# Fitting a minibinder to the loops of a cupredoxin domain

The surface this binder covers is a patch of loops on a cupredoxin domain-containing protein. The patch is rich in acidic side chains, with nonpolar residues and histidines among them. The binder is a helical miniprotein of 80 residues. All structures and binding effects described here come from computation, not from measurement.

Target sequence: MAATHTVTMNDDFFDPQSITIPVHDSILWINRGGDDHTTTSDSPGWDSGVVHPGGSFMHQFDTPGTFPYHCEIHAAVMKGTVVVTP

Starting binder: GSSSSAADEAELRELGRKAGRGEMTPEDFDRFLELIDRTGVAMSDRAIRAHIEAQPPEVQAEMRREHEEFKRRRAARAAS

Predicted structure:
Amino acid sequence: MAATHTVTMNDDFFDPQSITIPVHDSILWINRGGDDHTTTSDSPGWDSGVVHPGGSFMHQFDTPGTFPYHCEIHAAVMKGTVVVTP
Amino acid sequence: GSSSSAADEAELRELGRKAGRGEMTPEDFDRFLELIDRTGVAMSDRAIRAHIEAQPPEVQAEMRREHEEFKRRRAARAAS
């Protein structure tokens, strides 16, 4: 049974910054900060667009790998990593 | 409809990526701040200061002046 894992977007960091999930599980990003944020993979993969405070974005990961990502509004400082295990 | 709001957001995000690479000029930063106003993207003054501090030291002073002008522009609009 696939599960959903939570990452919070804060001002201006992802919590947890690195998360490891099994393949076919999902991540729910929740904006708990006061700024707008995005969750956007560094390589083509996912892009939430702008997520307002209190908003969320979900993505299911169907390929094992290591996927660095960032916030495109706060890109100088706000980065994270998703590790997807077989 | 106007493609400018979607294009404005795309340009804002491109300038953000440029800052992430350490390649932002003060002209780019002024444009970035203008796009924050045009798009309505929420970015606090604390976050803007952190963004400046992540850039090379030689551009930070001018970017701080641009940030102060941005704050003055916003205050002037609120007063009108």

Every mutation is in the binder. Each mutant is built on the incumbent, the best design so far, and compared with it.

## The central loop and the helices around it

Problem: How does E9R/M43G fare, changing helix 1 and the central loop between helices 2 and 3?

Solution: E9R/M43G is predicted to bind much more weakly than the starting design. Binder E9 rests against target V50, and binder M43 against target I73 and H74, but the mutant cannot be placed reliably. Glycine removes a nonpolar side chain and may loosen the loop, while arginine reverses a charge. Either could be responsible.

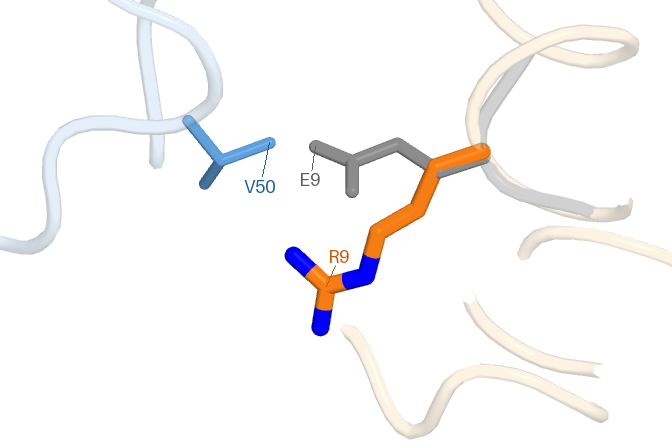
E9R near target V50, overlaid on the earlier design's pose, with the old side chain gray, the new one orange and target residues blue. The close-ups each come from a single predicted structure, whose polar contacts are dashed; the description keeps to bonds found in a majority of the models.

Problem: What does R46Y do in helix 3?

Solution: By the score, R46Y is inferior. Binder R46 forms a salt bridge with target D12, which neutral tyrosine cannot reproduce. Losing that charge pair may contribute, although the mutant has no dependable pose in which to check.

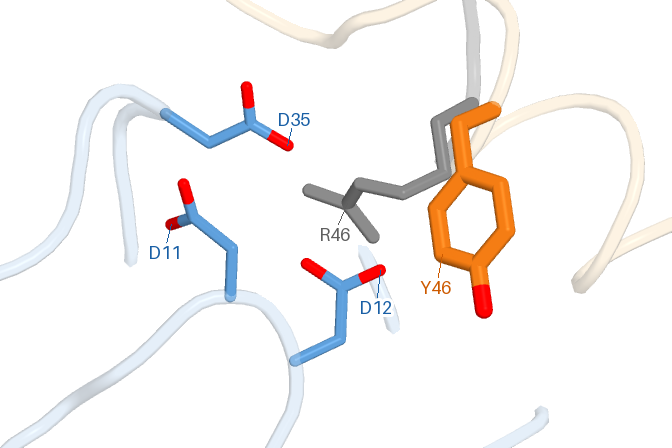
R46Y beside target D11, D12 and D35.

Problem: S44T/Q55W alters the central loop and a later loop. What follows?

Solution: Much weaker binding is predicted. Binder S44 hydrogen-bonds through its backbone to target D35, whereas Q55 makes no lasting contact. The mutant's placement is uncertain. Branched threonine might strain the central loop, but the bulky tryptophan could also be the cause.

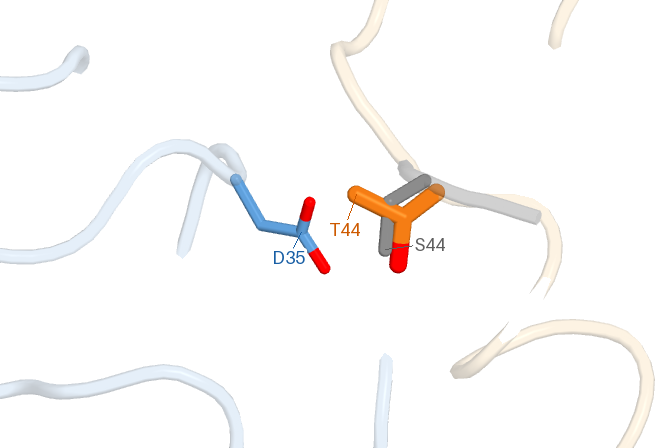
S44T next to target D35.

Problem: How does A47V, in helix 3, compare?

Solution: This mutant is far inferior by the score. Binder A47 only grazes target D12, D35 and H74, and with valine no convincing complex emerges. The space may be too tight for two more methyl groups, and valine also suits helices less well than alanine.

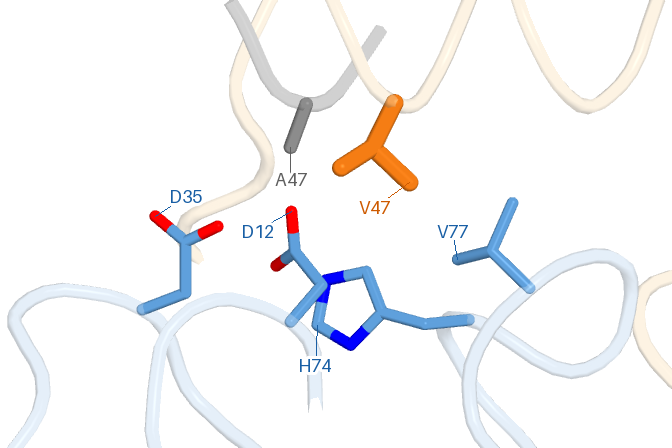
A47V among target D12, D35, H74 and V77.

## Helices 1 and 2 and loop position 42

Problem: What is the effect of R17V in helix 1?

Solution: R17V is predicted to bind more weakly, so the starting design remains the incumbent. Binder R17 both lies against target E72 and forms a salt bridge with it. Valine keeps the packing but loses the bridge, suggesting that the charge matters here.

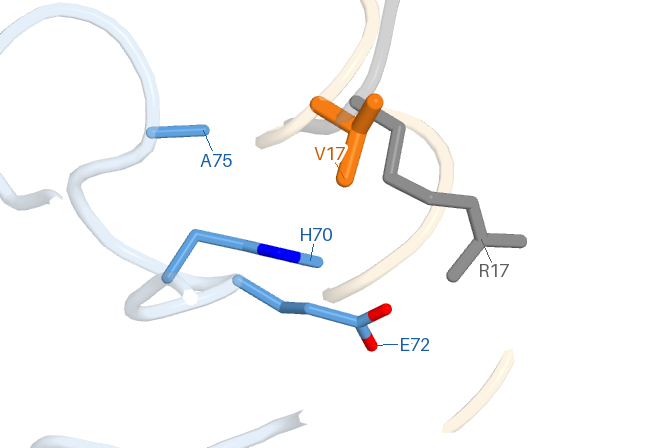
R17V with target H70, E72 and A75.

Problem: Where does A42K, in the central loop, rank?

Solution: It is predicted to bind more tightly and becomes the incumbent. Binder A42 packs against target D35 and uses its backbone to hydrogen-bond with D36, including to that residue's backbone. Lysine keeps all this and extends the packing to target D36 and P53, although binder E9 stops packing on target V50. The longer reach probably explains the gain. A positive charge may also suit the acidic surroundings, but no salt bridge appears.

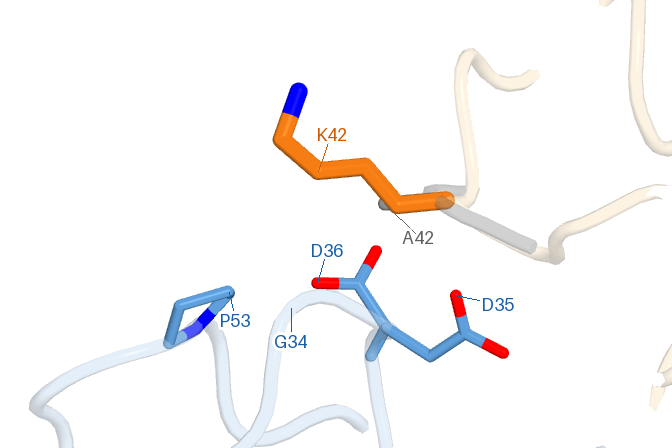
A42K alongside target G34, D35, D36 and P53.

Problem: What happens with R13N in helix 1?

Solution: The prediction is for much weaker binding. In the incumbent, binder R13 bridges to target D47 and E72, packs on E72 and hydrogen-bonds to T40. Asparagine retains only packing and a hydrogen bond with E72, and binder K42 also loses touch with target P53. A short, neutral side chain apparently cannot replace one that spans two acids.

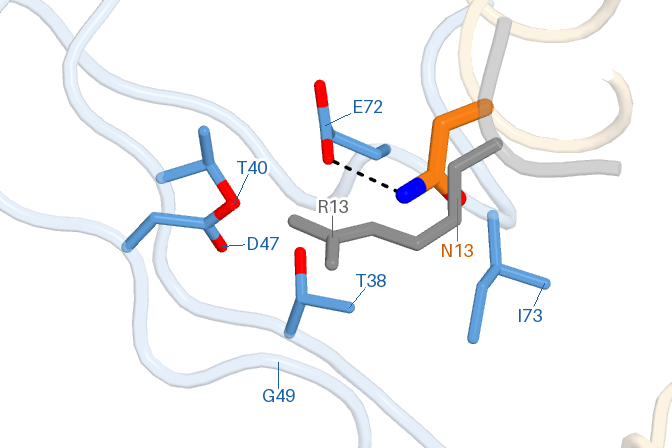
R13N facing target T40, D47, E72 and their neighbours.

Problem: How does F32W in helix 2 perform?

Solution: F32W comes out inferior by the score. Both rings merely brush target I73, so the contacts do not explain the decline. Tryptophan may fit less well within the binder itself.

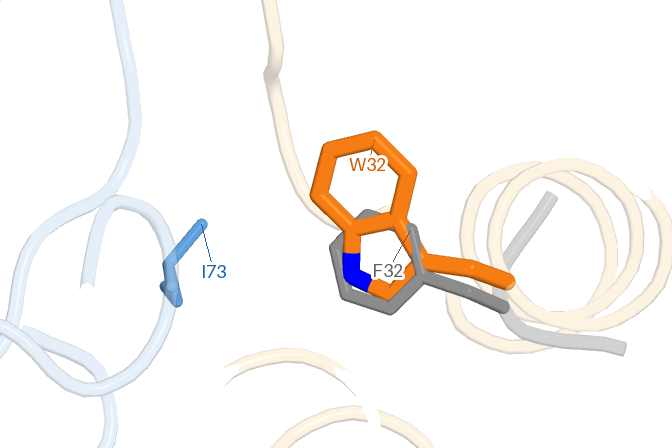
F32W near target I73.

Problem: What does K42R do in the central loop?

Solution: Predicted binding is about the same, and the incumbent keeps its lysine. Arginine reproduces the packing on target D35, D36 and P53 and the backbone hydrogen bonds to D36. Either long, flexible, positive side chain seems to serve.

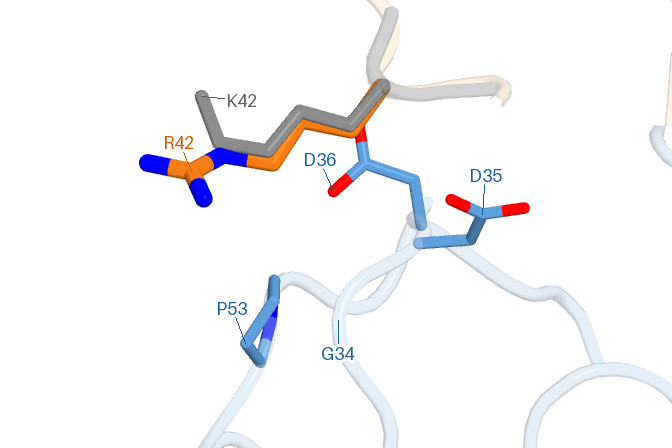
K42R with target G34, D35, D36 and P53.

Problem: And K42Y, at the same position?

Solution: K42Y is predicted to bind far more weakly. The backbone hydrogen bonds and packing on target D35 survive, but packing on D36 and P53 is lost, along with the positive charge. Size alone is evidently insufficient: a rigid ring probably cannot follow the surface as lysine and arginine do.

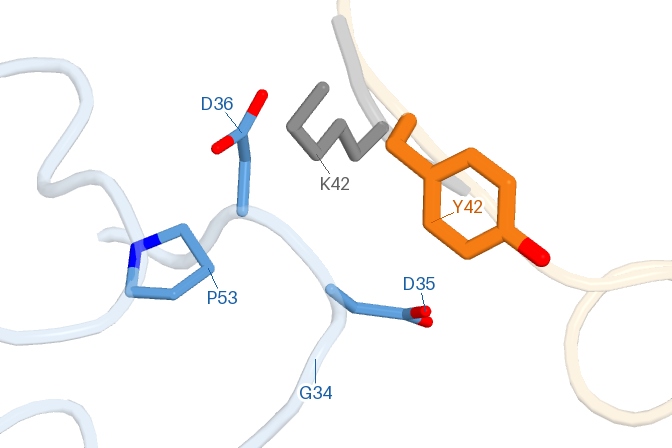
K42Y against target G34, D35, D36 and P53.

Problem: How does R13N/G16Q, with both mutations in helix 1, compare?

Solution: The score places it far below the incumbent. Binder R13 holds target T40, D47 and E72, while G16 lightly touches target E72 and A75. The mutant has no trustworthy pose. Since R13N alone is already very costly, glutamine offers no evident rescue, and its own effect is unknown.

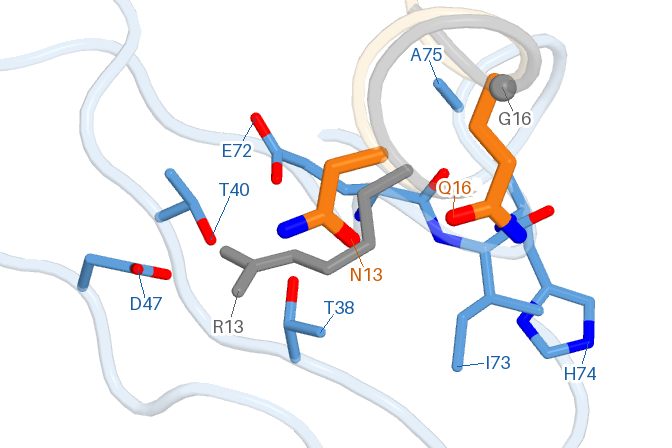
R13N/G16Q overlaid on the earlier design's pose, near target T40, D47, E72, I73 and A75.

## Loop positions 41 and 44 and the nearby helices

Problem: What comes of V41I/R46F, in the central loop and helix 3?

Solution: The two designs are roughly level by the score, so the incumbent stays. Binder V41 packs on target I73, and isoleucine reaches V50 as well. Meanwhile binder R46, which now bridges to target D12 and D35, gives way to a phenylalanine that only skims D12. A packing gain may offset an electrostatic loss, which would fit the decline with R46Y, but neither mutation is tested alone.

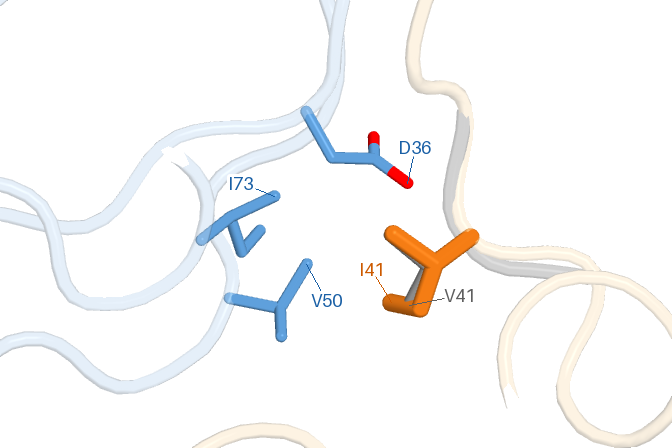
V41I with target D36, V50 and I73.

Problem: What about E9T/V41I, in helix 1 and the central loop?

Solution: Tighter binding is predicted, and both mutations are carried forward. Binder I41 again adds target V50 to its contact with I73, while position 9 only grazes V50 as either glutamate or threonine. Fuller nonpolar packing could help, as could removing a negative charge near an acidic target. The credit cannot be divided.

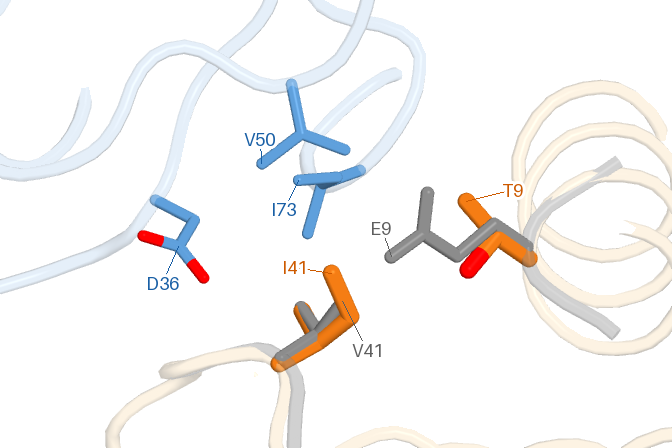
The V41I and E9T mutant, with target D36, V50 and I73.

Problem: How does S44A in the central loop fare?

Solution: S44A is superior by the score and takes over as incumbent. The hydrogen bond to target D35 persists because it comes from the backbone, so the serine hydroxyl is dispensable. Elsewhere, binder H51 stops packing on target A76. These contacts do not account for the improvement; alanine may simply favor a suitable loop shape.

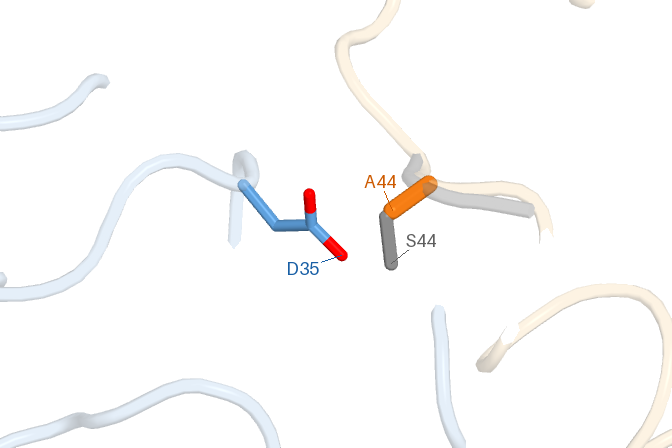
S44A beside target D35.

Problem: What does E14A do in helix 1?

Solution: It leaves predicted binding essentially unchanged and is not kept. Neither side chain makes steady contact with the target. Removing a negative charge from the binder is therefore not automatically a gain.

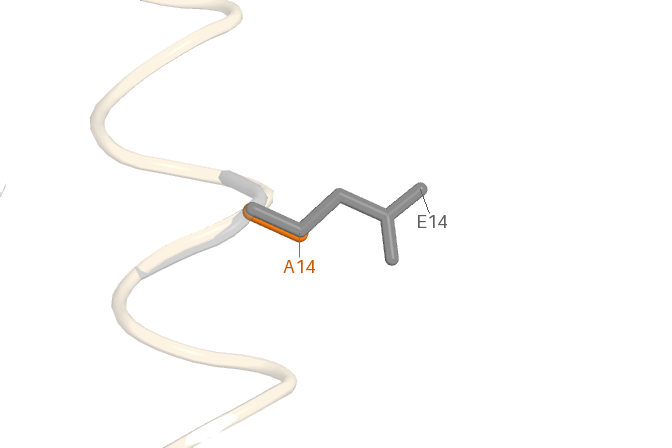
E14A, with no target residue close enough to be drawn.

Problem: What is the result of A44G in the central loop?

Solution: This mutant is predicted to bind more weakly, and alanine stays. The backbone hydrogen bond to target D35 remains, so the contacts give no explanation. Glycine may leave the loop too flexible, making it costlier to hold in the bound shape.

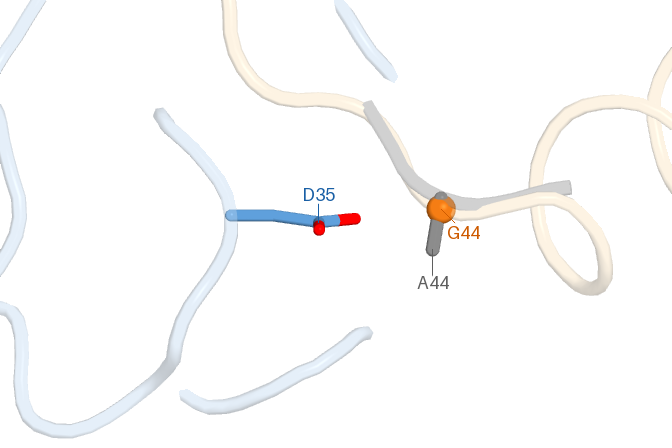
A44G next to target D35.

## The assembled interface

The best design overall carries E9T/V41I/A42K/S44A. It is predicted to bind much more tightly than the starting design, and its modelled interface is confident.

Final binder: GSSSSAADTAELRELGRKAGRGEMTPEDFDRFLELIDRTGIKMADRAIRAHIEAQPPEVQAEMRREHEEFKRRRAARAAS

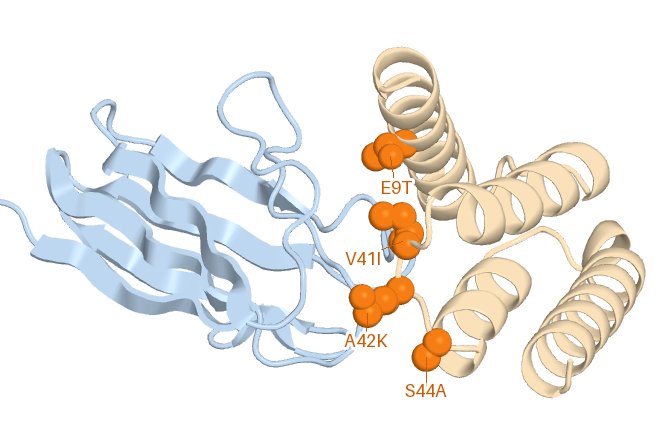
The final complex, with the target pale blue, the binder pale orange and side chains that differ from the start as orange spheres.

## What this target wants from a binder

The predictions favor long, positive side chains facing the target's acids. Binder R13 spans target D47 and E72 and hydrogen-bonds to T40, while binder R17 also pairs with E72. In the final design, binder R46 bridges to target D11, D12 and D35, although its loss is tolerated in V41I/R46F.

In the central loop, they favor lysine or arginine at binder position 42, reaching target P53, and alanine at 44. The backbones of these residues hydrogen-bond to target D36 and D35, respectively. Nonpolar packing comes from binder I41 on target V50 and I73, and binder M43 on target I73 and H74, though neither position is tested in isolation. Binder H51 adds a hydrogen bond to the backbone of target I73.

The predictions argue against short, neutral residues at binder positions 13 and 17, tyrosine at 42 or 46, glycine at 44, and extra bulk at 32 or 47. The pairs E9R/M43G and S44T/Q55W are also best avoided, even though the mutation responsible in each is unknown.